Side-chain replacements in a minibinder against the methyltransferase RsmD

The binder covered a surface of the 16S rRNA (guanine(966)-N(2))-methyltransferase RsmD made up of a helix, a loop near the N-terminus and a strand near the C-terminus. The binder was a 65-residue miniprotein that met this surface with its first two helices. All structures and binding effects described here came from computation, not from experiment.

Target sequence: MTRIIAGSAGGRRLETPKGDSTRPTSDRVREALFSVLEARGAVRGAVVLDLFAGSGALGLEAASRGAADVVLVDSSRQAAEAARANVAALGMPRVSVVLANALRHVEGRPSRPVDLAFLDPPYAMGEDDLAKVLAALAAGWLSDDGLVVVERSSRSPEPRWPEGLVRSAVRRYGETSLWLAGTARD

Starting binder sequence: GQTKDEIMEELLGELMEVFDRVGSEAMRPYFYVYGRISEAMDGMSVEEVRERARRLLAEAQRAAQ

On the target, the helix presented Asp27 to Arg40, the loop Arg3 to Ala6, and the strand and its adjoining turn Arg171 to Gly174. Every replacement was made in the binder. Each candidate was built from and compared with the working design, the best one up to that point.

(1) S24A replaced a serine in the binder's second helix that hydrogen-bonded to the backbone of target Ile5. Per the model, recognition of the target probably remained intact, and the working design was unchanged. Alanine rested against target Ala6 instead, suggesting that the serine's hydrogen bond was dispensable.

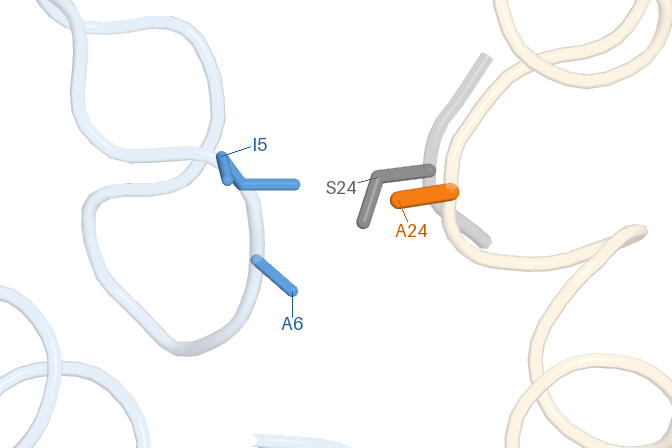
S24A beside target Ile5 and Ala6, with the old side chain in gray, the new one in orange and target residues in blue. Here and below, any dashes link polar atoms that lie close in one sampled model; the text goes by what most predictions agree on, which may be fewer bonds.

(2) S24H/Y32K/A40Q replaced the same serine along with Tyr32, which grazed target Glu38 and Ala39, and Ala40, which had no stable contact. The interface was predicted to become much weaker, and the candidate was dropped. His24 lay against target Ile5 and Ala6 and hydrogen-bonded to Glu31, while Lys32 and Gln40 made no lasting contact. These contacts did not explain the loss, and no single replacement could be blamed.

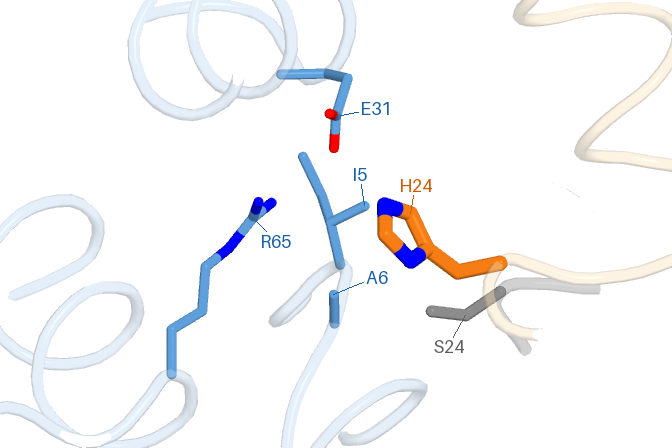
S24H with target Ile5, Ala6, Glu31 and Arg65.

(3) S24Y put an aromatic ring in place of the serine bonded to target Ile5. Predicted target binding was enhanced, and this candidate became the working design. Tyr24 packed against target Ile5, Ala6 and Glu31 and hydrogen-bonded to Glu31 and Arg65, while binder Phe19 gained contact with target Arg3. A ring long enough to span the loop and the helix may have helped, although which contacts mattered was uncertain.

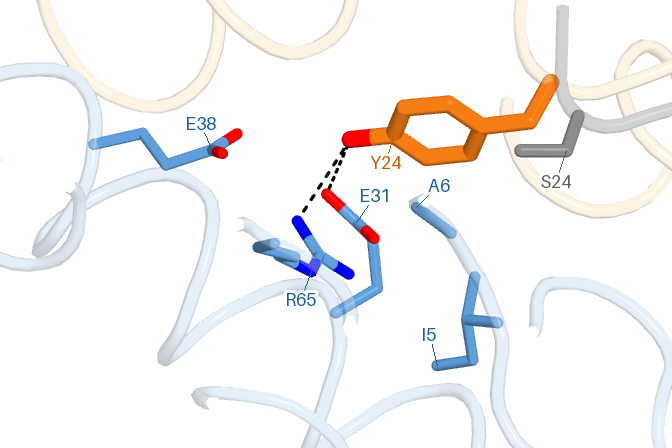
S24Y with target Ile5, Ala6, Glu31, Glu38 and Arg65.

(4) R36L replaced a second-helix arginine that leaned on target Ala39. The variant was predicted to engage the target about as strongly as the working design, which was retained. Leucine only brushed that alanine, so this position probably contributed little.

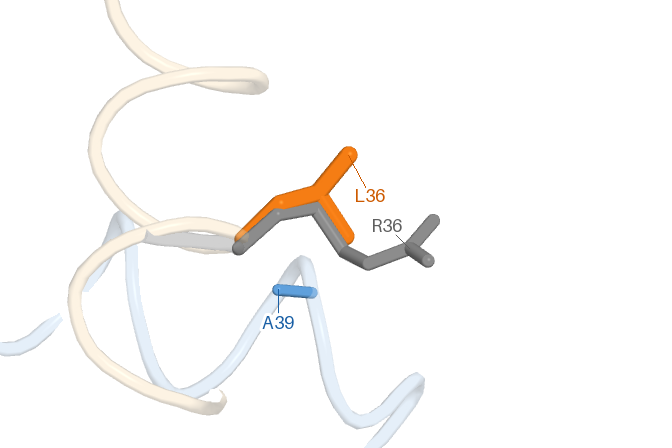
R36L next to target Ala39.

(5) L12I/F31Y/R36G altered three binder residues. Leu12, in the first helix, had packed against target Arg28, Ala32 and Tyr173, Phe31 against target Glu31, and Arg36 against target Ala39. Per the model, the set probably impaired recognition, and it was not kept. Ile12 exchanged contact with target Tyr173 for Glu31, Tyr31 stayed on Glu31, and Gly36 hardly reached Ala39. Binder Tyr24 lost its hold on target Glu31, and Phe19 its contact with Arg3. An added hydroxyl at position 31 or a helix-loosening glycine could have been responsible, but neither was tested alone.

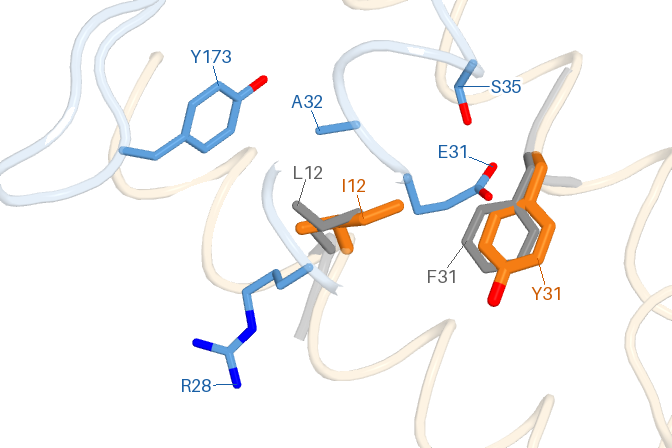
L12I and F31Y among target Arg28, Glu31, Ala32, Ser35 and Tyr173.

(6) G35Y replaced a second-helix glycine in light contact with target Ser35, Val36 and Ala39. The computed interface became far weaker, and the candidate was discarded. The model could no longer place the binder with confidence. Glycine probably allowed the two helices to approach closely, leaving no room for a ring.

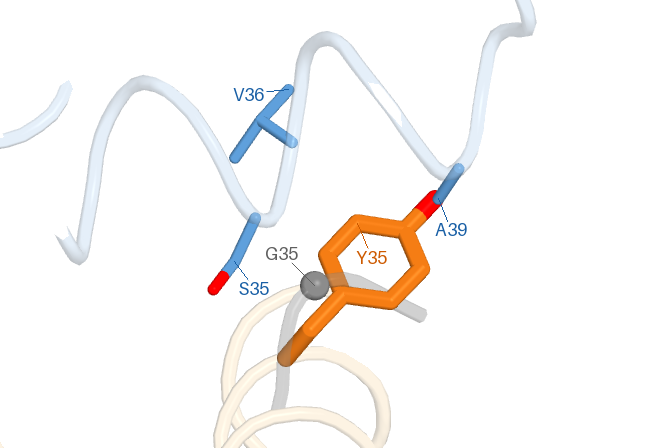
G35Y facing target Ser35, Val36 and Ala39.

(7) D20L replaced a first-helix aspartate that formed a salt bridge with target Arg3. Predicted binding was preserved, and the working design stood. Leucine scarcely touched the arginine, and binder Phe19 also lost contact with it. The ion pair seemed to add little, as is common when water competes for both charges.

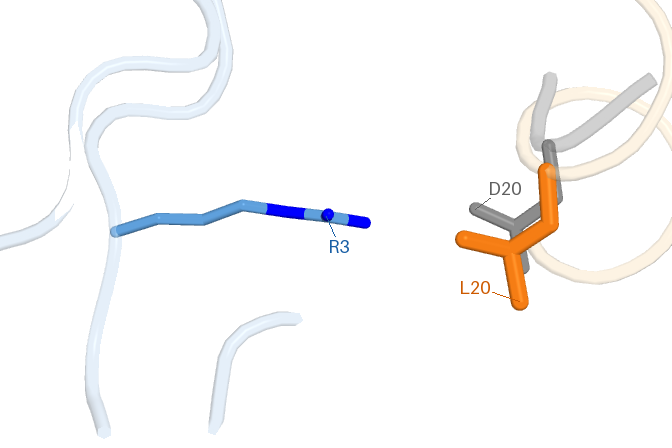
D20L beside target Arg3.

(8) Y24D replaced the tyrosine that contacted target Ile5, Ala6, Glu31 and Arg65. The variant was expected to engage the target about as strongly as the working design, so tyrosine stayed. Aspartate touched only target Ala6, and binder Phe19 lost contact with Arg3. The contacts did not explain this tolerance, which cautioned against treating the ring or its hydrogen bonds as essential.

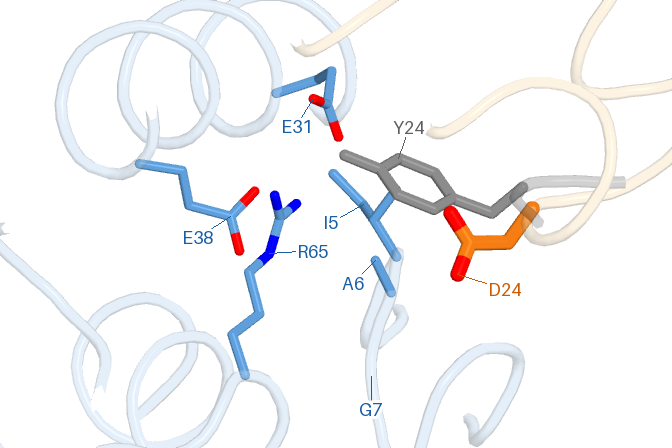
Y24D with target Ile5, Ala6, Gly7, Glu31, Glu38 and Arg65.

(9) M16W replaced a first-helix methionine lying against target Asp27, Arg28 and Glu31. Per the model, recognition was probably left intact, and the replacement was not carried forward. Tryptophan kept all three partners and reached target Ile5, which binder Phe19 ceased to touch. The larger ring may simply have taken over its neighbor's contact.

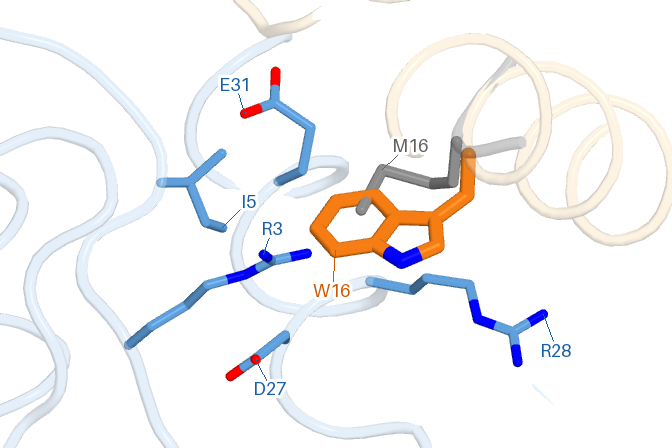
M16W with target Arg3, Ile5, Asp27, Arg28 and Glu31.

(10) L12I/G13S/Y34F altered Leu12, which packed against target Arg28, Ala32 and Tyr173; Gly13, which skimmed target Arg28; and Tyr34, which rested on target Ala32 and hydrogen-bonded to Tyr173. The interface was predicted to become stronger, and this candidate became the working design. Ile12 kept the leucine's partners and added target Glu31, Ser13 remained marginal, and Phe34 lay on target Ala32 and Ser35 without the hydrogen bond. Binder Glu9 gained packing against target Arg28, while Tyr24 lost its contacts with Glu31. Better nonpolar packing around target Ala32 was a plausible cause. No replacement could be credited individually, however, and L12I had also been part of candidate 5.

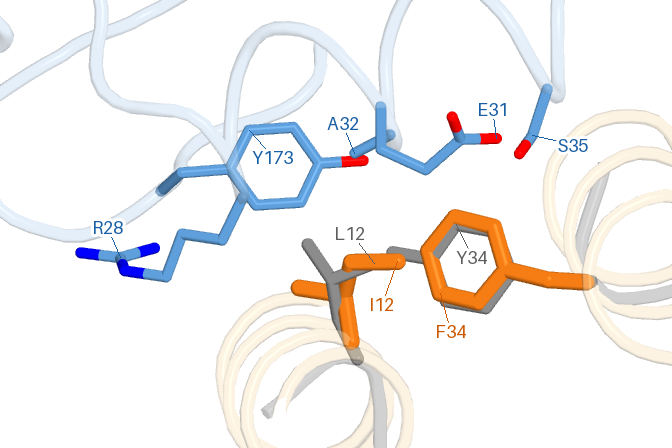
L12I and Y34F among target Arg28, Glu31, Ala32, Ser35 and Tyr173.

(11) F31W enlarged a second-helix phenylalanine that packed against target Glu31 and made a backbone hydrogen bond to target Ser35. Predicted binding was greatly diminished, and phenylalanine was retained. Tryptophan still touched Glu31, but the hydrogen bond disappeared, and binder Ile12 and Met16 both lost contact with that glutamate. The bulkier ring probably disturbed a close fit, which would also be consistent with the result for the set containing F31Y.

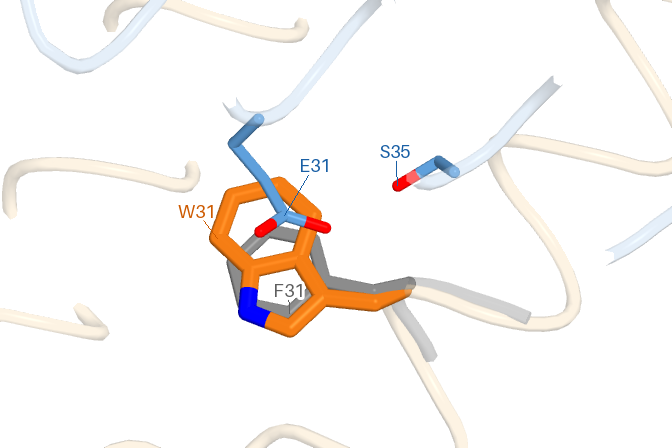
F31W against target Glu31 and Ser35.

(12) I12Y/F19E/M41E replaced three nonpolar binder residues. Ile12 had contacted target Arg28, Glu31, Ala32 and Tyr173, Phe19 target Arg3 and Ile5, and Met41 target Arg171. The variant was predicted to engage the target far less strongly than the working design and was set aside. The binder shifted position, with Tyr12 against target Arg28, Tyr173 and Gly174, and Glu19 and Glu41 forming salt bridges with target Arg28 and Arg171, respectively. Binder Asp5 lost target Arg172, and Glu9 lost Arg28. The new ion pairs apparently did not make up for the disrupted packing, though the three effects could not be separated.

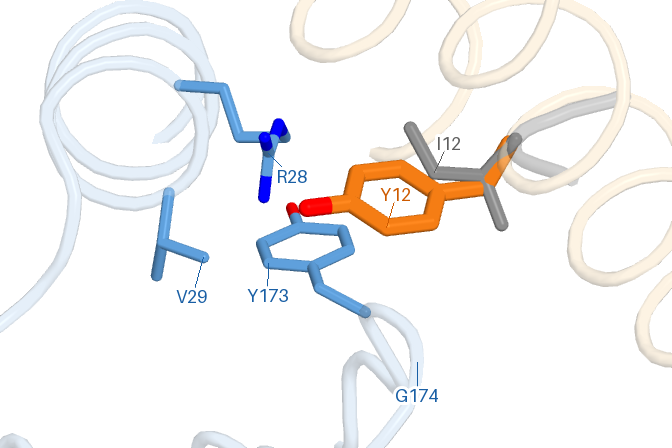
I12Y with target Arg28, Val29, Tyr173 and Gly174, the earlier binder superposed on the candidate's pose.

(13) E39T replaced a second-helix glutamate that packed against target Val36 and Arg40 and formed a salt bridge with the latter. Per the model, recognition probably remained intact, and the working design was unchanged. Threonine made only glancing contact with target Val36, Ala39, Arg40 and Arg171. Packing of binder Glu9 on target Arg28 and of binder Phe34 on target Ser35 was also lost. This salt bridge, too, appeared dispensable.

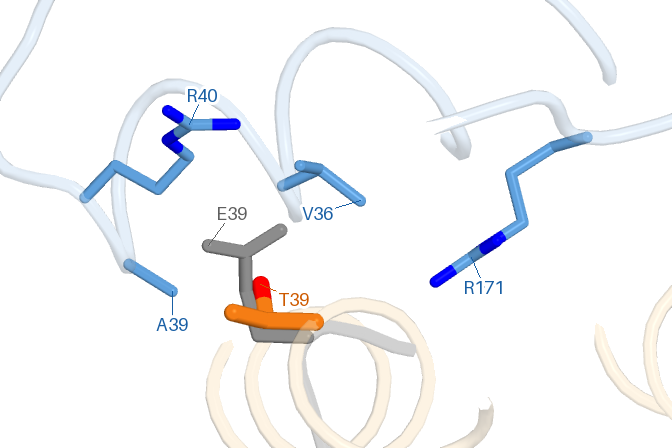
E39T with target Val36, Ala39, Arg40 and Arg171.

(14) R36L was tried again in the current working design, where the arginine only grazed target Ala39. The computed interface became neither stronger nor weaker, and arginine stayed. Leucine made the same faint contact, again suggesting a peripheral position.

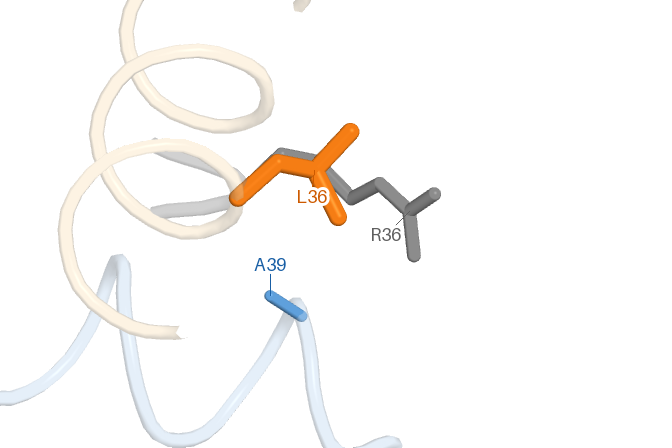
R36L next to target Ala39.

(15) D20Q substituted a neutral amide for the aspartate paired with target Arg3. Predicted binding was preserved, and the replacement was not adopted. Glutamine had no persistent partner, and binder Phe19 lost contact with Arg3, while Tyr24 regained target Glu31 and Tyr32 settled on target Ala39. Together with D20L, this implied that no charge was required here.

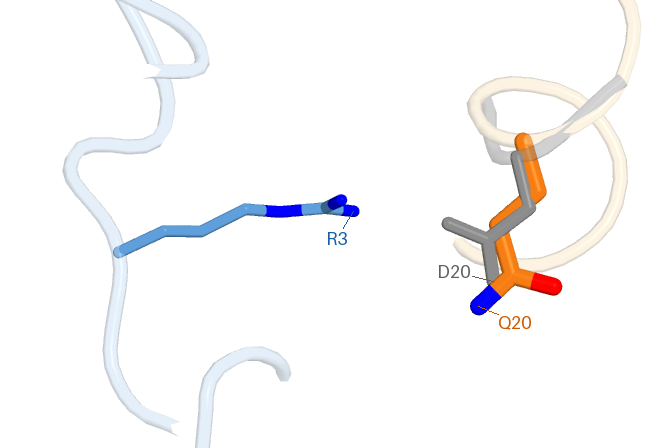
D20Q beside target Arg3.

(16) S38D replaced a second-helix serine that hydrogen-bonded to target Arg171 through both side chain and backbone. The variant was predicted to engage the target far less strongly than the working design and was dropped. No reliable binding pose emerged. Despite the nearby positive charge, the site probably suited a small neutral hydroxyl better than a larger carboxylate, which is costly to strip of water.

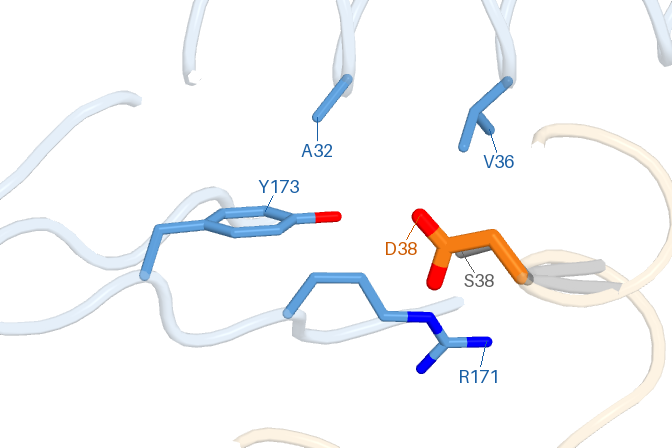
S38D with target Ala32, Val36, Arg171 and Tyr173, the variant superposed on the earlier design's pose.

The best design overall was candidate 10, which carried L12I/G13S/S24Y/Y34F. It was predicted to bind better than the starting design, and its interface was modelled with confidence.

Final binder sequence: GQTKDEIMEELISELMEVFDRVGYEAMRPYFYVFGRISEAMDGMSVEEVRERARRLLAEAQRAAQ

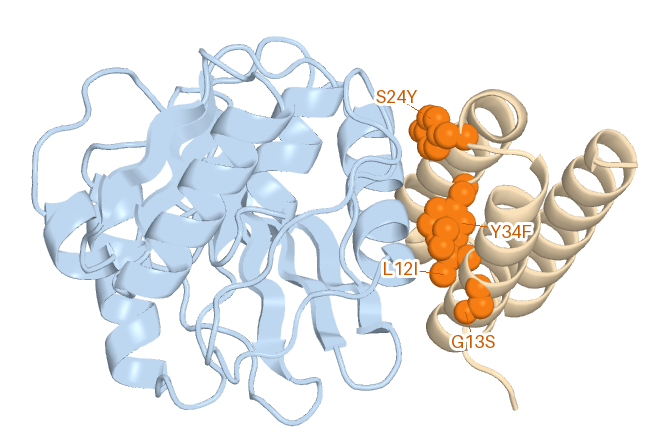
The final complex, with the target in pale blue, the binder in pale orange and side chains that differ from the start as orange spheres.

The predictions favored a close, largely nonpolar fit along the target helix from Arg28 to Ser35, supplied by binder Ile12, Met16, Phe31 and Phe34. Position 16 also accepted tryptophan, whereas position 31 did best as phenylalanine. Ile12 and Phe34 were supported only as a set with Ser13. The models also favored glycine at binder position 35, facing the target helix, and a small hydrogen-bonding serine at 38, facing target Arg171. At the target's Ile5–Ala6 loop, binder Phe19 provided packing, and tyrosine at 24 was preferred to serine, although aspartate did about as well as tyrosine.

Binder positions 20, 36 and 39 tolerated uncharged replacements, so the salt bridges to target Arg3 and Arg40 appeared optional. Binder Asp5, Glu9 and Asp42 contacted the target's strand region but were never varied. The predictions argued against added bulk at 31 or 35, aspartate at 38 and, less specifically, trading nonpolar packing for ion pairs with the target's arginines.